# Fitting a minibinder to the mixed surface of RidA

A surface that mixes greasy side chains with charged ones poses an awkward problem: a binder has to cover the former without leaving the latter cut off from both water and a partner. This site on the bacterial enamine deaminase RidA is such a surface, with leucine, methionine and tryptophan sharing its strands with lysine and aspartate.

The target sequence is: MTNRQSINGPRERHDNPIPNASRVGPLIMSSVVTGINQATRELPDSLEEQITNVYAHIRSDVEAAGATLEDVVKITFWLKDPAAQRHALNAEWLRMFPDPQSRPARHTLTLPSESKGKVQADFVAFVQ

The starting minibinder, 63 residues long, is: NREPTSDADYIEYALQAERAKYLALDYARAKFGSDPNNPYSADYSFDYDFETGELTLYVDAYR

The predicted pose of the binder on its target:
């Protein structure tokens, strides 16, 4: 019987029941990944630092789920102004996914202007 | 004992979840409005009942 597992790992999460990710069998679904600084529990001011934190948090959640970055199938990024800002994702994207023949799908969507933060993400992974 | 979970079941869960995440954003906006000077956070997660094929969306919208 496949049981659902809540994935939290060492990263900060809120007091509510929402885990950082959920795994059932081979399928891993993240909750929202923010750019919060894990140690201070604050969002840094800069988009670039928030992006750095988002990538670090994705790696942490994937590893906590018992998976590797090779298992990530899709990452959705949410940015306040995707047309002007999506290129800022690229340096760390290429470092995290250096093989051009083995990268996840990437979508970039608009984060509402009233949302806290400048970037967030979610991901889907599938372990084979 | 229920039927073994198949790849089709995982695919259906993933498809429903990808559609449902946008409802979390709608919920948060309905709860707090759209004022950039009074921002909120929204988080979402899922549960899927493999016997019924039903997805549950969990939303945490907070300030």
């Amino acid at each position: 019987m496949t049981n659902r597992q809540s994935i939290n790992g060492p990263r900060e999460r809120h007091d509510n029941p929402i885990p950082n990710a959920s795994r059932v069998g081979p399928l891993i679904m993240s909750s929202v990944v923010t750019g919060i600084n894990q140690a201070t529990r604050e969002l840094p001011d800069s988009l670039e630092e928030q992006i750095t934190n988002v990538y670090a948090h994705i790696r942490s959640d994937v590893e906590a789920a018992g998976a590797t970055l090779e298992d990530v199938v899709k990452i959705t990024f949410w940015l306040k102004d995707p047309a002007a800002q999506r290129h800022a994702l690229n340096a760390e994207w290429l470092r995290m996914f250096p093989d051009p023949q083995s990268r996840p799908a990437r979508h970039t969507l608009t984060l509402p202007s009233e949302s806290k933060g400048k970037v967030q993400a979610d991901f889907v992974a599938f372990v084979q | 004992n229920r039927e073994p979970t198949s790849d089709a079941d995982y695919i259906e869960y993933a498809l429903q979840a990808e559609r449902a995440k946008y409802l979390a954003l709608d919920y948060a906006r309905a709860k707090f409005g759209s004022d950039p000077n009074n921002p909120y956070s929204a988080d979402y997660s899922f549960d899927y009942d493999f016997e019924t094929g039903e997805l549950t969306l969990y939303v945490d919208a907070y300030r």

All structures and binding effects described here are computed, and none has been measured.

In the starting model, the binder's first helix lies against the target's strands, while its first strand and the preceding loop meet the target's loops. Each step makes a change to the baseline, meaning the best design so far.

## 1. p.Ala14Leu

Predicted affinity following p.Ala14Leu turns out far lower. Ala14, on the binder's helix, only grazes target Leu27, and the leucine variant has no reliable bound position. A larger greasy side chain might seem a natural partner for Leu27, but there may simply be too little room.

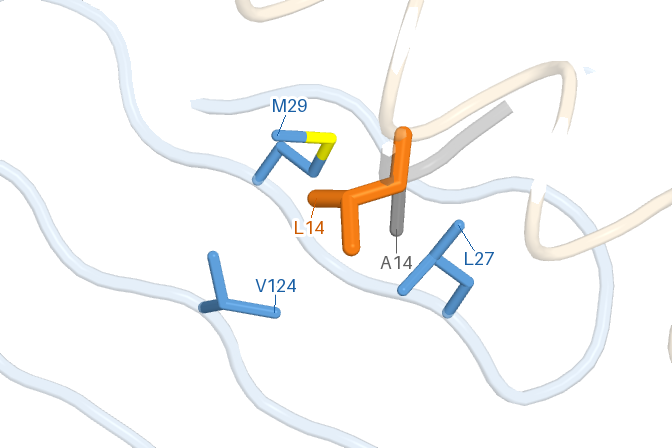
The p.Ala14Leu change, with the old side chain in gray, the new one in orange and target Leu27, Met29 and Val124 in blue. In every panel, a dashed line is a polar contact in that particular model; the text counts only contacts that most of the models share.

## 2. p.Asp43Tyr

For p.Asp43Tyr, computed affinity is far below the baseline's. Asp43, on the binder's first strand, rests against target Ile18 and Val32 and hydrogen bonds to the Val32 backbone. With tyrosine, the binder's placement becomes uncertain, perhaps because the ring cannot fit where the short polar group does.

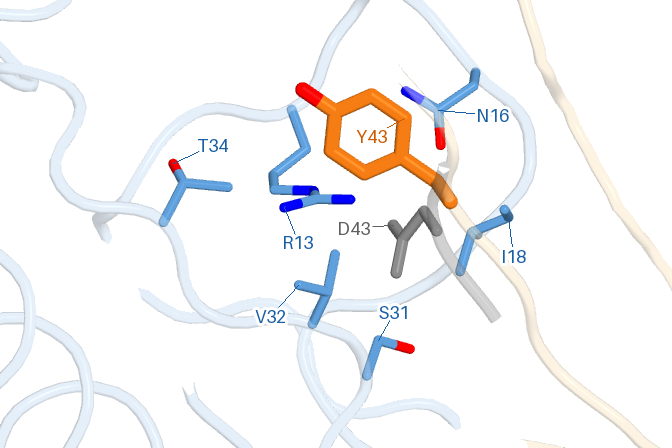
The p.Asp43Tyr change beside target Arg13, Asn16, Ile18 and Val32.

## 3. p.Glu18Trp

The predicted outcome of p.Glu18Trp is a large loss of affinity. Glu18, on the binder's helix, forms a salt bridge with target Lys74 but also lies near the negative Asp122. Tryptophan yields no dependable complex, suggesting that the lost bridge or added bulk outweighs any relief from repulsion.

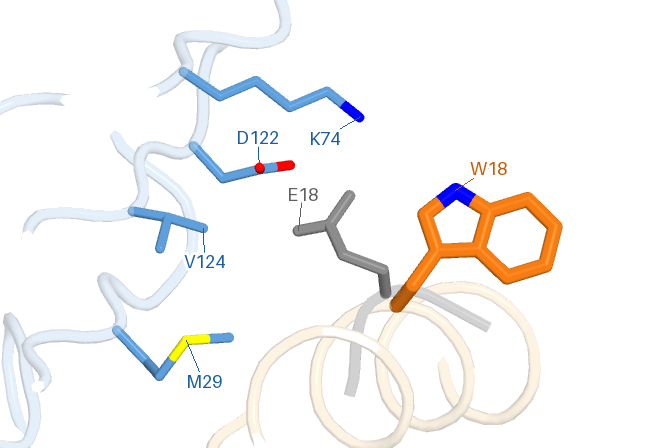
The p.Glu18Trp variant overlaid on the earlier pose, with target Met29, Lys74, Asp122 and Val124.

## 4. p.Ser45Asp

The p.Ser45Asp variant, set against the baseline, is modelled as a much weaker binder. Ser45, on the binder's first strand, brushes target Ile18, Pro19 and Ser31, whereas the variant cannot be placed with confidence. A charge may be costly beside this largely nonpolar patch.

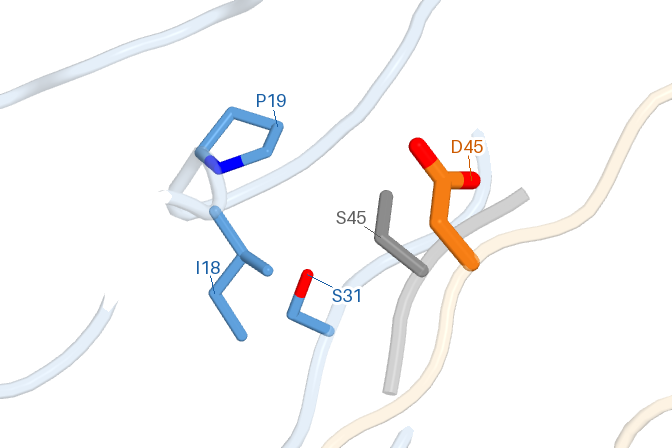
The p.Ser45Asp change with target Ile18, Pro19 and Ser31.

## 5. p.Pro39Gln

With p.Pro39Gln in place, the binder is predicted to fall far short of the baseline. Pro39 sits in a binder loop against target Lys116, and glutamine leaves the binding arrangement unresolved. Proline restricts the backbone, so it may hold this loop in a shape suited to the target.

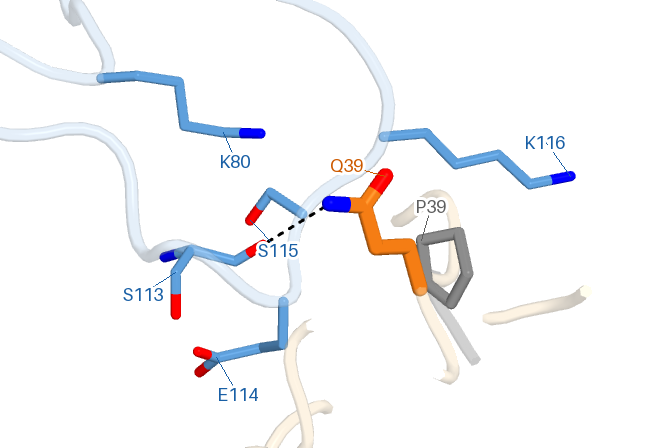
The p.Pro39Gln change near target Ser113, Glu114, Ser115 and Lys116.

## 6. p.Ser34His

Computed affinity after p.Ser34His comes out far lower. Ser34, in the same binder loop, makes only glancing contact with target Glu114, and no trustworthy pose emerges with histidine. So light a contact does not explain the loss.

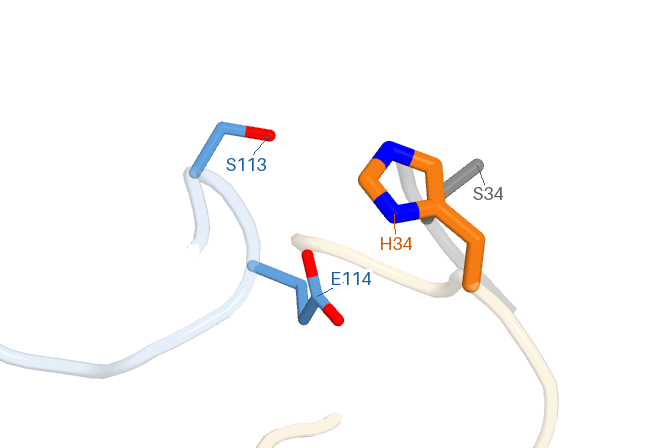
The p.Ser34His change beside target Ser113 and Glu114.

## 7. p.Tyr58Phe

For p.Tyr58Phe, predicted affinity is far lower than the baseline's. Tyr58, on the binder's second strand, scarcely reaches target Ile18, yet removing its hydroxyl leaves no convincing complex. The contacts offer no explanation, and the starting design remains the baseline.

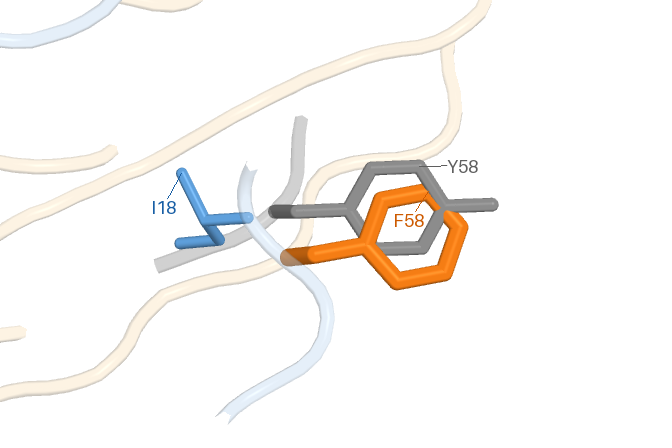
The p.Tyr58Phe variant overlaid on the earlier pose, with target Ile18.

## 8. p.Asp60Tyr

The predicted outcome of p.Asp60Tyr is a gain of affinity. Asp60, on the binder's second strand, lies against target Ile18, while tyrosine extends the contact across Asn16, Pro17 and Ile18. Aromatic rings pack well against proline and aliphatic side chains, so fuller coverage of this target loop probably accounts for the gain. Tyr60 is carried forward.

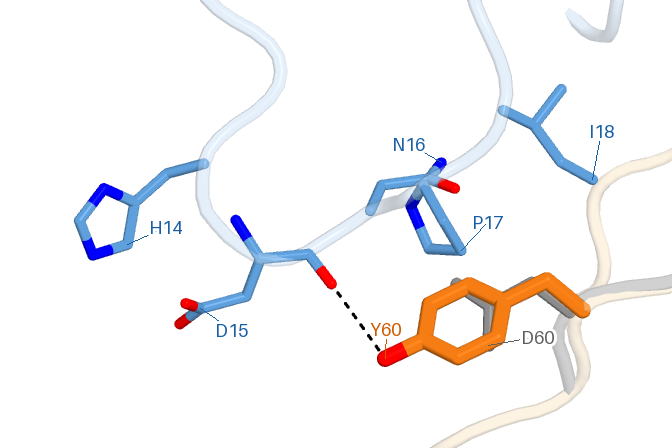
The p.Asp60Tyr change alongside target Asn16, Pro17 and Ile18.

## 9. p.Tyr60Trp

Set against the new baseline, p.Tyr60Trp is expected to bind much more weakly. The binder's tyrosine covers target Asn16, Pro17 and Ile18, but tryptophan gives no reliable docking arrangement. Being aromatic is apparently insufficient: the double ring may be the wrong shape, or the hydroxyl may matter.

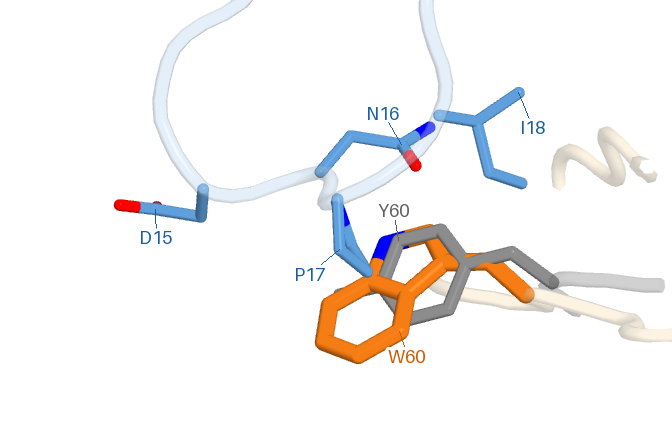
The p.Tyr60Trp change with target Asp15, Asn16, Pro17 and Ile18.

## 10. p.Asp43Gln

With p.Asp43Gln in place, the binder underperforms the baseline in predicted affinity. In the current baseline, binder Asp43 also makes a salt bridge with target Arg13 and a hydrogen bond to Asn16. Glutamine loses both, though it keeps the packing against Ile18 and Val32 and the bond to the Val32 backbone.

A new contact between binder Tyr10 and target Gly25 does not compensate. Together with step 2, this suggests that a short, negative side chain suits the position.

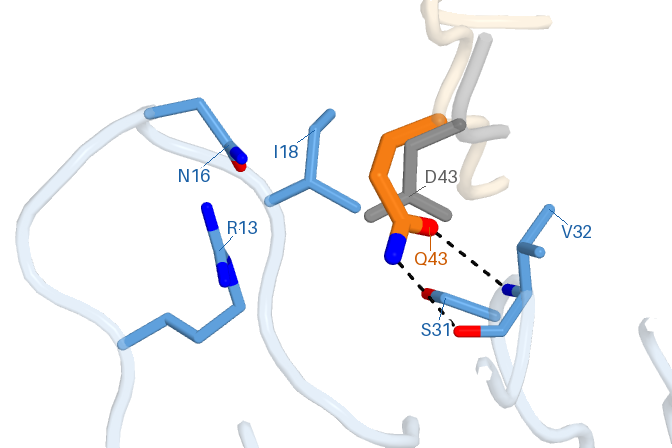
The p.Asp43Gln change among target Arg13, Asn16, Ile18 and Val32.

## 11. p.Tyr44Ile

Modelled affinity following p.Tyr44Ile turns out far lower. Tyr44, on the binder's first strand, presses against target Val32 and Asp122 and hydrogen bonds to the latter. Isoleucine retains only the backbone hydrogen bond to target Ser31, and binder Asp47 loses its packing against target Arg4. The position seems to need tyrosine's reach, its polar tip, or both.

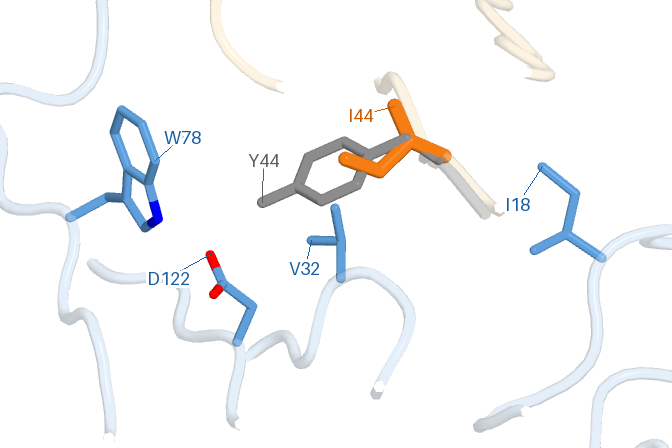
The p.Tyr44Ile change with target Ile18, Val32, Trp78 and Asp122.

## 12. p.Ala42Val

For p.Ala42Val, computed affinity is higher than the baseline's. Alanine and valine alike, on the binder's first strand, only skim target Val32, so the contacts do not explain the gain. Valine favors strand conformations and might steady its neighbors Asp43 and Tyr44. Val42 joins Tyr60 in the baseline.

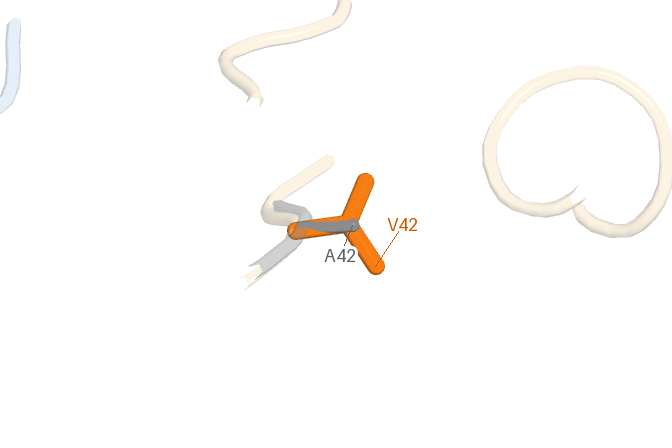
The p.Ala42Val change, with no target residue near enough to be drawn.

## 13. p.Tyr60Asp

The predicted outcome of p.Tyr60Asp is a loss of affinity. Restoring the binder's original aspartate reduces the packing across target Asn16, Pro17 and Ile18 to faint contact with Asn16 and Ile18, although binder Tyr44 gains packing against target Asp122. The ring at position 60 thus appears to help with Val42 present too, and Tyr60 stays.

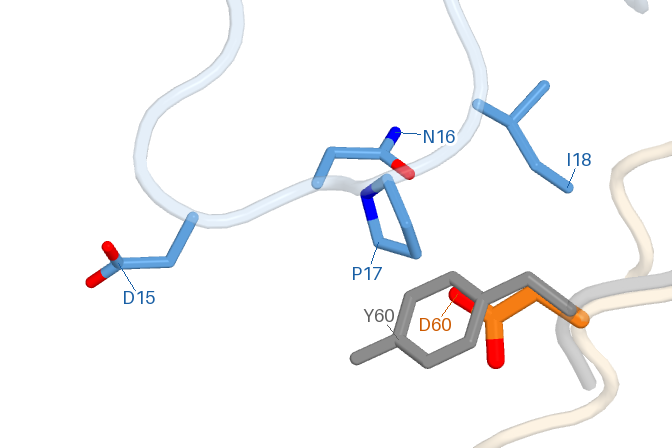
The p.Tyr60Asp change beside target Asp15, Asn16, Pro17 and Ile18.

## 14. p.Tyr40His

The p.Tyr40His variant, set against the baseline, is modelled as a roughly equivalent binder. In this binder loop, both residues form backbone-to-backbone hydrogen bonds with target Glu114 and Lys116 and lean on Glu114. Histidine lacks tyrosine's side-chain hydrogen bond to Glu114, which therefore looks dispensable. The baseline keeps Tyr40.

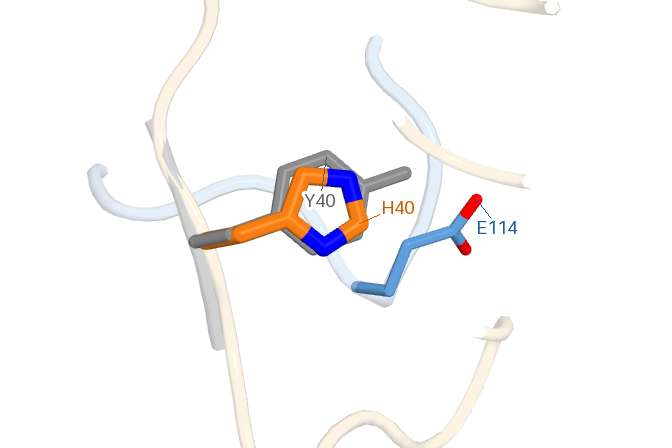
The p.Tyr40His change next to target Glu114.

## 15. p.Tyr40Lys

With p.Tyr40Lys in place, the binder is predicted to trail the baseline by a wide margin. Lysine might seem a good partner for target Glu114, but tyrosine's bonds and packing give way to an ill-defined complex. Since histidine is tolerated, a flat ring may matter more here than a complementary charge.

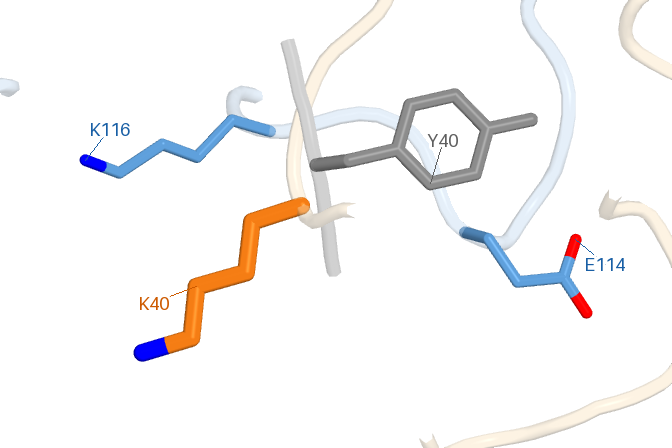
The p.Tyr40Lys change with target Glu114 and Lys116.

## 16. p.Lys21Asn

Predicted affinity after p.Lys21Asn comes out far lower. Lys21, on the binder's helix, hydrogen bonds to target Thr76, lies against Trp78 and Asp122, and forms a salt bridge with Asp122. The variant has no settled pose, probably because the short, neutral asparagine supplies neither the reach nor the charge.

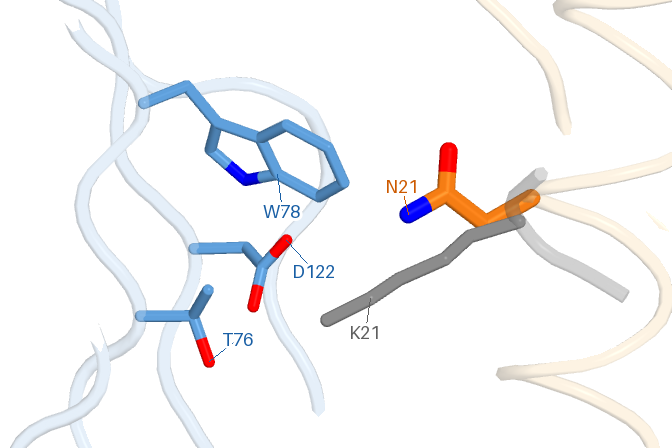
The p.Lys21Asn change among target Thr76, Trp78 and Asp122.

## What RidA wants from a binder

The best design overall is p.Ala42Val + p.Asp60Tyr, which has a confidently modelled interface and is predicted to bind far better than the start.

Its sequence is: NREPTSDADYIEYALQAERAKYLALDYARAKFGSDPNNPYSVDYSFDYDFETGELTLYVYAYR

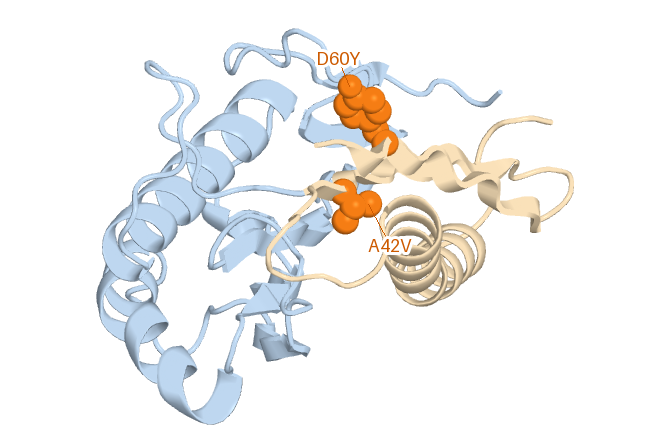
The whole final complex, with the target in pale blue, the binder in pale orange and the side chains from p.Ala42Val + p.Asp60Tyr as orange spheres.

The predictions favor a binder that answers the target's polar groups precisely. That means a long, positive side chain at binder position 21 and a tyrosine at 44 for target Asp122, an acid at 18 for target Lys74, and a short acid at 43 for target Arg13 and Asn16.

They also favor rings against the target's loops: tyrosine at binder position 60, tyrosine or histidine at 40, and proline at 39. Valine is preferred to alanine at 42, possibly for strand support. On the target's strands, binder Tyr10, Tyr13, Phe46 and Phe50 cover the greasy patch around Val24, Leu27 and Met29, while binder Tyr22 and Leu25 cover Trp78, though no step tests these positions.

The predictions argue against extra bulk at binder position 14, an acid at 45 or 60, tryptophan at 60, lysine at 40, and neutral replacements at 18, 21 or 43. Light contact is no guarantee that a position is free to vary, since the changes tried at binder Ser34 and Tyr58 both bring large predicted losses.